The target was a DUF6922 domain-containing protein.

Target sequence: MVERMLKPGDKLPKKLRSLFWDYDLEAIDLEEDKVLIIRRVLSRGSVEDLKWLRRTIGDEEIKGFLLKTKGRGIEKRRLRFYGVIFGLPDKKVREWLKDPSRRIWDERCRG

Starting binder sequence: SREEREEAKRVLSEMGKDVDDVIQAIAEDEDNYYSIVLELSASYSYSVTRRVANYLLRMARNQ

Predicted complex (target, then binder):
């Protein structure tokens, strides 16, 4: 079995400081704060940040996060993009995008 | 398939893009796939975006 490159105690790249402006970046732990890291990158990250996330965390955990949260907190345009990139089930993504409960999120994230 | 190609041609032409140029660009650097998926998802439904994007990537990898 091939081990992941990510190790306990690994520090986040300094280029991610803008995404984690409200934290001490060096205090964020890749394993303990994984959900925070995934959420921030998917919600506000650049394509370069996403590529880093895929290399570091792996597609299966990112897909798991999206499936568990149903993409809540991620704007519709980003969610469509992730559905394609990660090969999420077409029916589920369509259902998430049509869910009336997203109206609250979409109005808050109107940019 | 022929149907997938015709859909991709039609969609990309609406965006001012040539399907074969896009396939070549992805084949040269798969980072271009991220760019085209972003553009597609901004203008088209999830189903259309997924079909066209999947076709483009498949063809690019078969270059």
């Amino acid at each position: 079995m091939v081990e992941r490159m990510l190790k306990p105690g690994d520090k986040l790249p300094k280029k991610l400081r803008s995404l984690f402006w409200d934290y001490d970046l060096e205090a964020i732990d890749l394993e303990e704060d994984k959900v925070l890291i995934i959420r921030r990158v998917l919600s506000r990250g650049s394509v370069e940040d996403l590529k880093w996330l895929r290399r570091t965390i792996g597609d299966e955990e990112i897909k798991g996060f999206l499936l568990k949260t149903k993409g809540r907190g991620i704007e519709k345009r980003r969610l469509r993009f992730y559905g394609v990139i990660f090969g999420l089930p077409d029916k589920k993504v369509r259902e998430w995008l049509k869910d009336p409960s997203r109206r609250i999120w979409d109005e808050r994230c109107r940019g | 398939s022929r149907e997938e190609r015709e859909e991709a041609k039609r969609v990309l032409s609406e965006m001012g893009k040539d399907v074969d140029d896009v396939i070549q660009a992805i084949a040269e650097d798969e980072d271009n796939y991220y760019s085209i998926v972003l553009e597609l998802s901004a203008s088209y439904s999830y189903s259309v975006t997924r079909r066209v994007a999947n076709y483009l990537l498949r063809m690019a990898r078969n270059q």

All structures and binding changes described here are a computational model's predictions, and none was observed experimentally.

The first trial paired Ala42→Lys in the binder's third helix with Thr49→Leu in its fourth, and left predicted binding about where it was. Lys42 lost alanine's faint contact with target Arg77. Leu49 rested more firmly against target Val84, but binder Tyr46 came off that same residue, so hydrophobic contact may simply have been traded. The starting design remained the baseline.

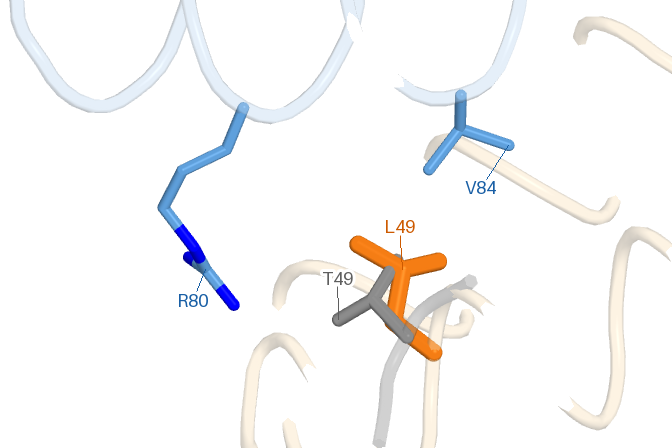
Thr49→Leu beside target Arg80 and Val84, with the old side chain in gray, the new one in orange and target residues in blue. In every panel, a dashed line is a polar contact in that particular model; only those that persist from model to model count as bonds in the text.

Tyr44→Arg, in the loop between those helices, and Arg61→Lys, in the fourth helix, held a large predicted advantage over the baseline and were carried forward. Tyr44 had only grazed target Arg80, whereas Arg44 hydrogen-bonded to it through the backbone. Position 61 made no lasting target contact either way. Since a backbone bond does not require arginine, the contacts left the size of the gain unexplained.

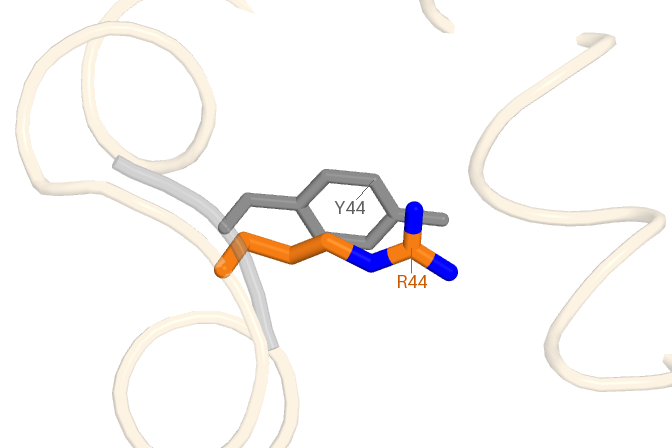
Tyr44→Arg, with no target residue near enough to be drawn.

With Tyr34→His in the third helix and Ala53→Met in the fourth, the binder ranked far below the baseline in predicted binding. The model could not place it reliably. Tyr34 had lain against target Val47, Lys51 and Ile85 and hydrogen-bonded to Arg54, a span that the shorter, more polar histidine may not cover. Methionine also added bulk where Ala53 had skimmed target Val84, so either mutation could have been responsible.

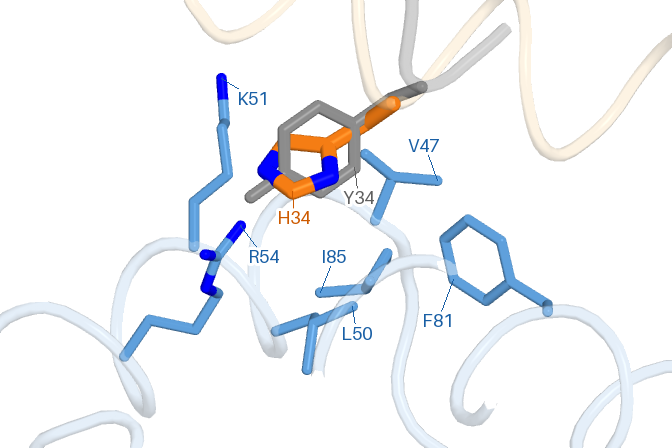
Tyr34→His among target Val47, Leu50, Lys51, Arg54, Phe81 and Ile85.

The next trial combined Arg44→Lys in the loop with Tyr46→Asp and Asn54→Tyr in the fourth helix, and it severely impaired predicted binding. No dependable binding geometry emerged. Arg44 had bonded through its backbone and Asn54 had only brushed target Val84, but Tyr46 had contacted target Arg80, Gly83, Val84, Asp90, Val93, Arg94 and Leu97. Replacing that ring with a small acid near Asp90 was the likeliest cause, though it was not isolated.

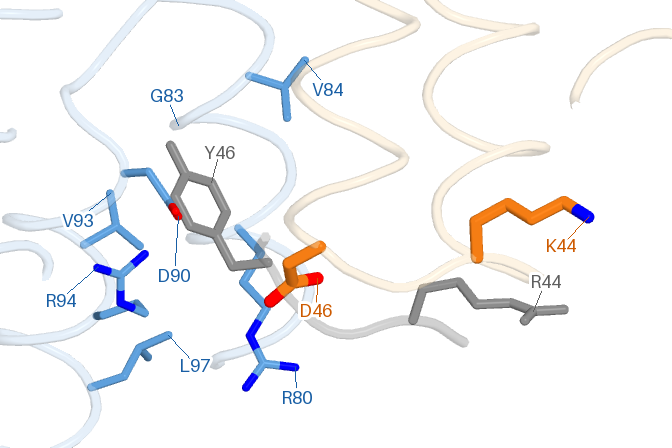
Tyr46→Asp and Arg44→Lys, with target residues including Arg80, Val84, Asp90, Val93 and Leu97.

Against Glu30→Gln in the third helix plus Tyr46→Val, the baseline kept a large predicted advantage. Again the binder's placement was uncertain. Glu30 had been only marginally in touch with target Arg54, which pointed to position 46. Valine is hydrophobic and uncharged, so the result suggested that this site needs the reach and broad face of a ring.

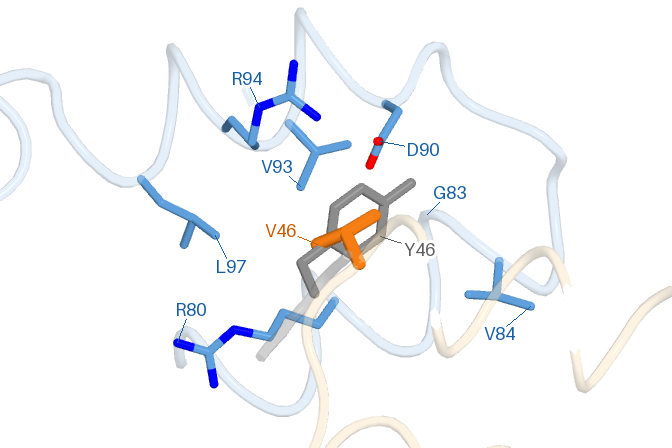
Tyr46→Val, with target residues including Arg80, Gly83, Asp90, Val93 and Leu97.

With Ser41→Gly in the third helix and Arg50→Lys in the fourth, the binder fell far behind the baseline in modelled binding. Ser41 had touched target Arg80 and Phe81 and made a backbone hydrogen bond to Arg80; glycine held none of this. Lys50 preserved the salt bridge to target Asp90, but binder Tyr46 slipped from target Gly83 and Leu97. Glycine, which lacks a side chain and destabilizes helices, may have loosened the middle of the interface.

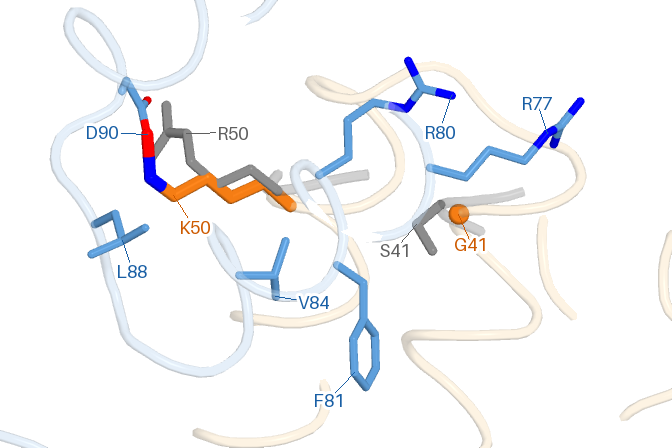
Arg50→Lys and Ser41→Gly, with target residues including Arg80, Phe81, Val84 and Asp90.

Leu38→Tyr and Ser41→Ile, both in the third helix, improved predicted binding and entered the baseline. Ile41 kept serine's contacts, and Tyr38 touched target Phe81 less than leucine had. The gains lay elsewhere: binder Tyr34 reached Phe81, and binder Tyr46 hydrogen-bonded to the backbone of target Gly83 and Leu88, while leaving Leu97. The pair may have reseated the binder, and neither mutation could be credited alone.

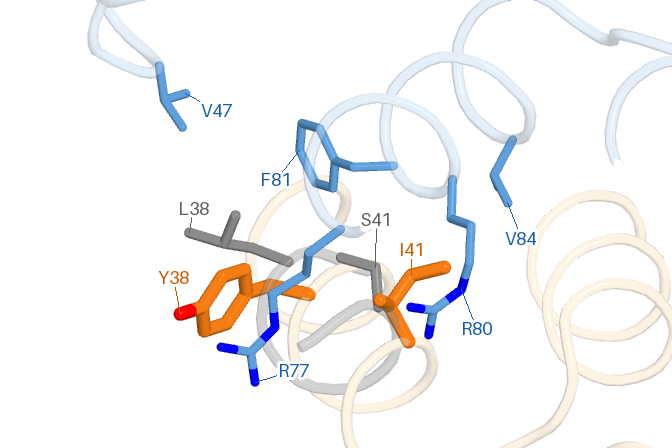
Ser41→Ile and Leu38→Tyr, with target residues including Arg77, Arg80, Phe81 and Val84.

Ile41→Ala with Arg44→Tyr came out in a predicted tie with the baseline and was not kept. Alanine retained isoleucine's contacts with target Arg80 and Phe81, backbone hydrogen bond included, suggesting that position 41 needed little bulk. Tyr44 gained a backbone bond to Arg80, which the baseline's Arg44 now only grazed. Binder Tyr46 regained target Leu97 but lost Val84 and its bond to Gly83.

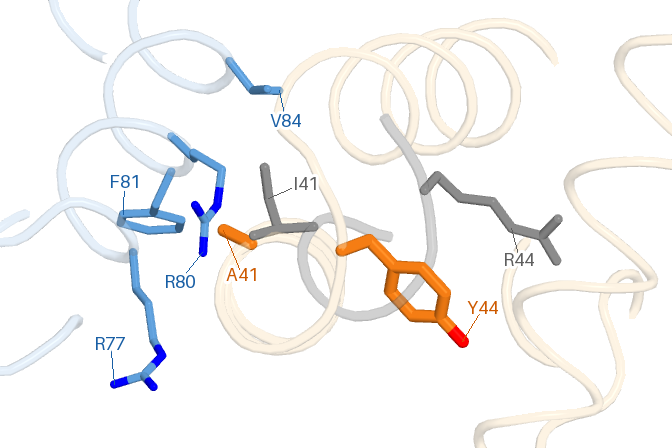
Ile41→Ala and Arg44→Tyr, with target Arg77, Arg80, Phe81 and Val84.

With Glu30→Asp, Asp31→Tyr and Tyr33→Trp in the third helix, the binder ranked below the baseline in predicted binding. Tyr31 met target Val47, giving up both a salt bridge to Lys51 and an unfavorable closeness to Glu48. Asp30 took over the bridge, and Trp33 lay on target Ile85 as tyrosine had. These local exchanges looked even, so the cost may have come from binder Val37 leaving Ile85 and binder Arg50 losing its salt bridge to target Asp90.

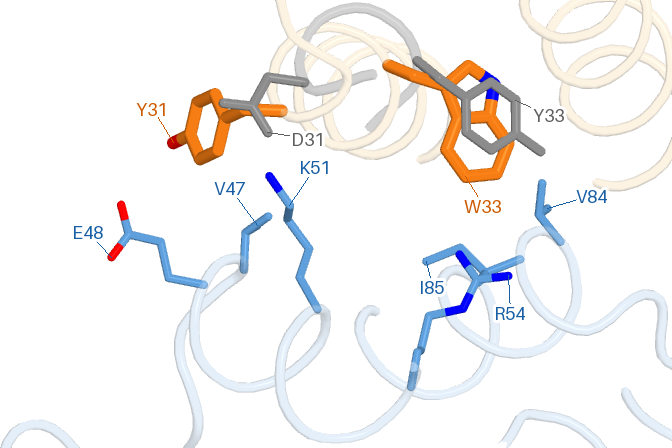
Asp31→Tyr and Tyr33→Trp, with target residues including Val47, Glu48, Lys51 and Ile85.

Gln24→Glu in the second helix, Ile41→Ser in the third and Tyr55→Phe in the fourth sharply weakened predicted binding. Positions 24 and 55 had no stable target contact before or after. Ser41 kept its backbone bond to target Arg80 but no longer nestled against it, while binder Ser47 lost a hydrogen bond to target Asp90 and binder Thr49 left Val84. Serine had served in earlier baselines, and the contacts did not fully explain so large a drop.

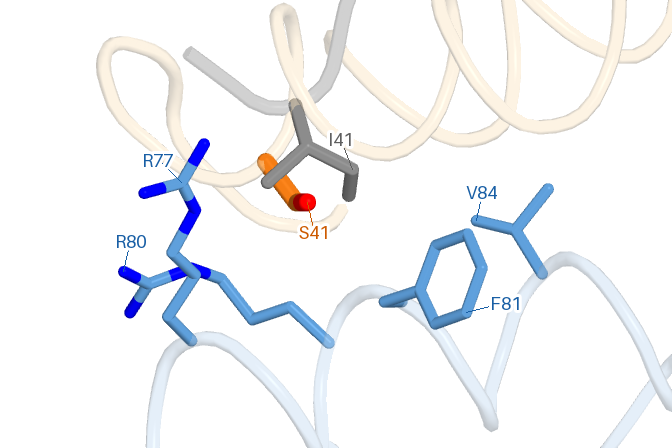
Ile41→Ser, with target Arg77, Arg80, Phe81 and Val84.

Between the baseline and Val19→Ile plus Arg44→Tyr, the prediction strongly favored the baseline. Position 19, in the second helix, stayed off the target. Tyr44 made the backbone bond to target Arg80, but binder Arg50 lost its salt bridge to Asp90. Tyr44 had been tolerated alongside Ala41, so the trouble may have been its pairing with Ile41, or an effect of Ile19 on the binder's fold.

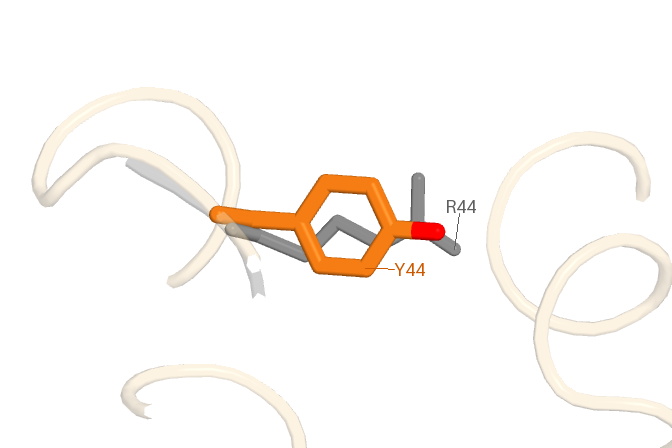
Arg44→Tyr, shown without target residues because none lay close enough.

With Ile41→Ala, Arg44→Tyr and Thr49→Val, the binder ranked above the baseline in predicted binding and replaced it. The first two mutations alone had tied, so Val49 made the difference in this background. Yet it touched target Val84 less than threonine had, and Tyr44 only skimmed Arg80. Ala41 and binder Tyr38 now lay against target Arg77, Tyr38 adding a backbone hydrogen bond, and binder Tyr34 reached target Leu50. Exchanging threonine's hydroxyl for a methyl probably helped indirectly, perhaps by adjusting how the helices sat.

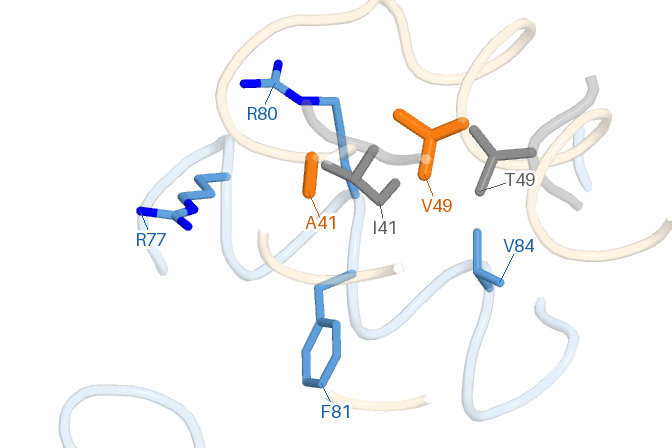
Ile41→Ala and Thr49→Val, with target Arg77, Arg80, Phe81 and Val84.

Asp31→Glu, Tyr34→Ile and Glu39→Asp, all in the third helix, impaired predicted binding. Glu31 kept the salt bridge to target Lys51, and Asp39 lost only a slight contact with Arg77. The greater change was at position 34, where tyrosine had covered target Val47, Leu50, Lys51, Phe81 and Ile85 and hydrogen-bonded to Arg54. Isoleucine retained only Phe81. Binder Tyr38 and Ala41 also left target Arg77, suggesting that the ring helped position the rest of the helix.

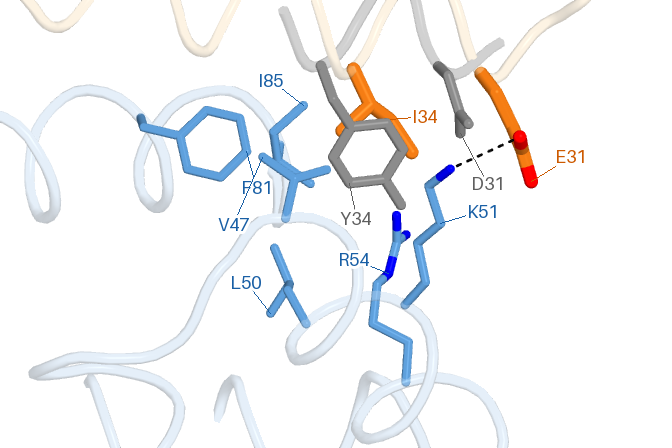
Tyr34→Ile and Asp31→Glu, with target residues including Val47, Lys51, Arg54, Phe81 and Ile85.

Val19→Pro in the second helix, with Tyr33→Ile and Tyr38→Ala in the third, stood at a large predicted disadvantage to the baseline. The binder shifted on the target. Ile33 lost tyrosine's contact with target Ile85, and Ala38 lost Arg77 and Phe81. Pro19, like valine, stayed off the target, but proline could have disrupted its helix. Lost aromatic surface and a disturbed fold were both plausible causes.

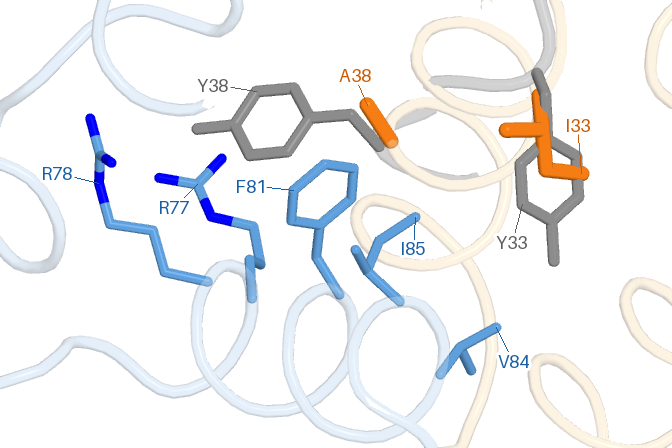
Tyr38→Ala and Tyr33→Ile, with target residues including Arg77, Phe81 and Ile85.

With Tyr38→Ala, Ala41→Ile and Arg50→Asp, the binder ranked far beneath the baseline in computed binding. Ala38 and Ile41 both touched target Phe81, but neither held Arg77. Asp50 gave up the salt bridge to target Asp90. That also removed a positive charge from near target Arg94, but an acid seemed a poor replacement for Asp90's partner. Ile41 had served in an earlier baseline, making the other two mutations the stronger suspects.

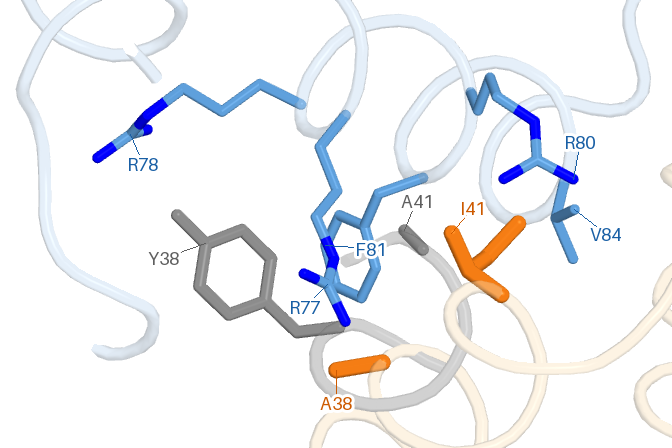
Ala41→Ile and Tyr38→Ala, with target residues including Arg77, Arg80, Phe81 and Val84.

Asp31→Asn with Tyr34→Ile greatly reduced predicted binding. Neutral Asn31 touched target Lys51 but could not form a salt bridge. Ile34 kept target Leu50, Lys51 and Ile85 while losing Val47, Phe81 and the bond to Arg54, and binder Tyr38 and Ala41 again left Arg77. The drop exceeded that of the earlier Ile34 variant, which had an acid at position 31. This hinted that the charge mattered, although the variants also differed at position 39.

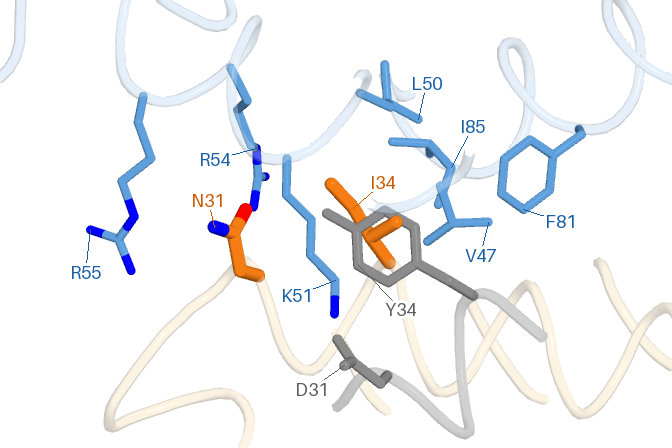
Tyr34→Ile and Asp31→Asn, with target residues including Leu50, Lys51, Arg54 and Ile85.

Set against Tyr34→Phe plus Ala41→Ser, the baseline had the predicted advantage. Ser41 kept alanine's contacts and added a hydrogen bond to the backbone of target Phe81. Phe34 stayed on target Phe81 and Ile85 but lost Val47, Leu50, Lys51 and the bond to Arg54. Tyrosine's hydroxyl may therefore have held the ring across the whole patch, although a cost from serine could not be excluded.

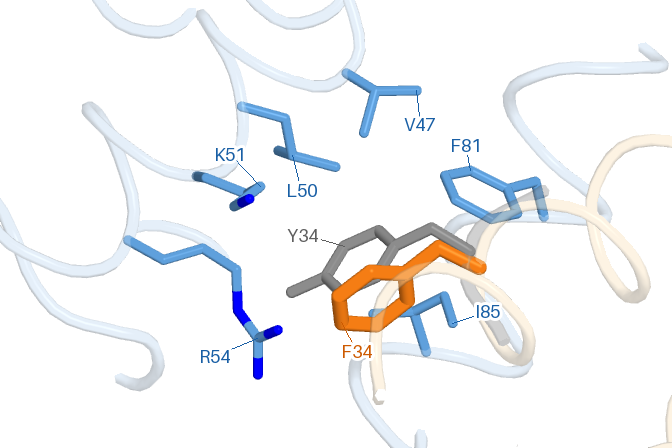
Tyr34→Phe among target Val47, Leu50, Lys51, Arg54, Phe81 and Ile85.

The best design was the baseline set in the twelfth trial. It carried Leu38→Tyr, Ser41→Ala, Thr49→Val and Arg61→Lys, with position 44 back at its original tyrosine. Its predicted binding was far better than the starting design's, and its interface was modelled with confidence.

Final binder sequence: SREEREEAKRVLSEMGKDVDDVIQAIAEDEDNYYSIVYELAASYSYSVVRRVANYLLRMAKNQ

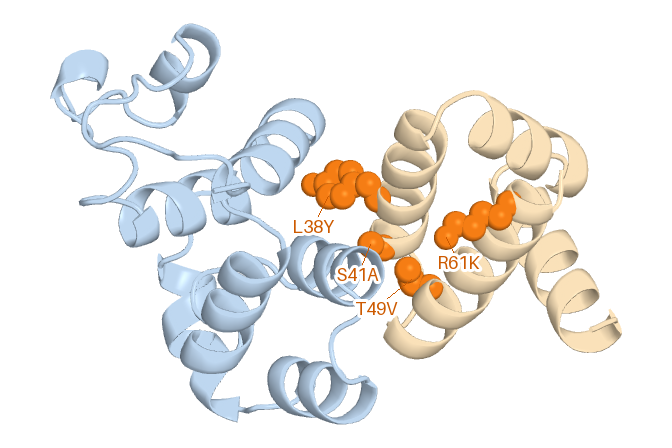
The whole final complex, with the target in pale blue, the binder in pale orange and side chains that differ from the start as orange spheres.

The predictions favored a binder anchored by two tyrosines. Tyr34 spanned target Val47, Leu50, Lys51, Phe81 and Ile85 and hydrogen-bonded to Arg54. Tyr46 covered target Arg80, Gly83, Asp90, Val93 and Leu97 and bonded to the Gly83 backbone. Every variant replacing either had weaker predicted binding, though each carried other mutations too.

Between these anchors, the model favored nonpolar and aromatic surface: binder Tyr33 on target Ile85, Val37 on Phe81 and Val84, and Tyr38 on Arg77 and Phe81. Alanine or isoleucine served at position 41, with its backbone bonded to target Arg80, and valine outdid threonine at position 49 alongside Ala41 and Tyr44. At the edges, the favored arrangement put an acid at binder position 31 for target Lys51 and arginine at position 50 for target Asp90.

The predictions argued against smaller residues in place of the anchoring tyrosines, alanine at 38, glycine at 41, an acid at 50 and loss of the charge at 31. Several large shifts also involved positions that made no steady target contact, such as 19, 24, 55 and 61, so mutations there should not be assumed neutral.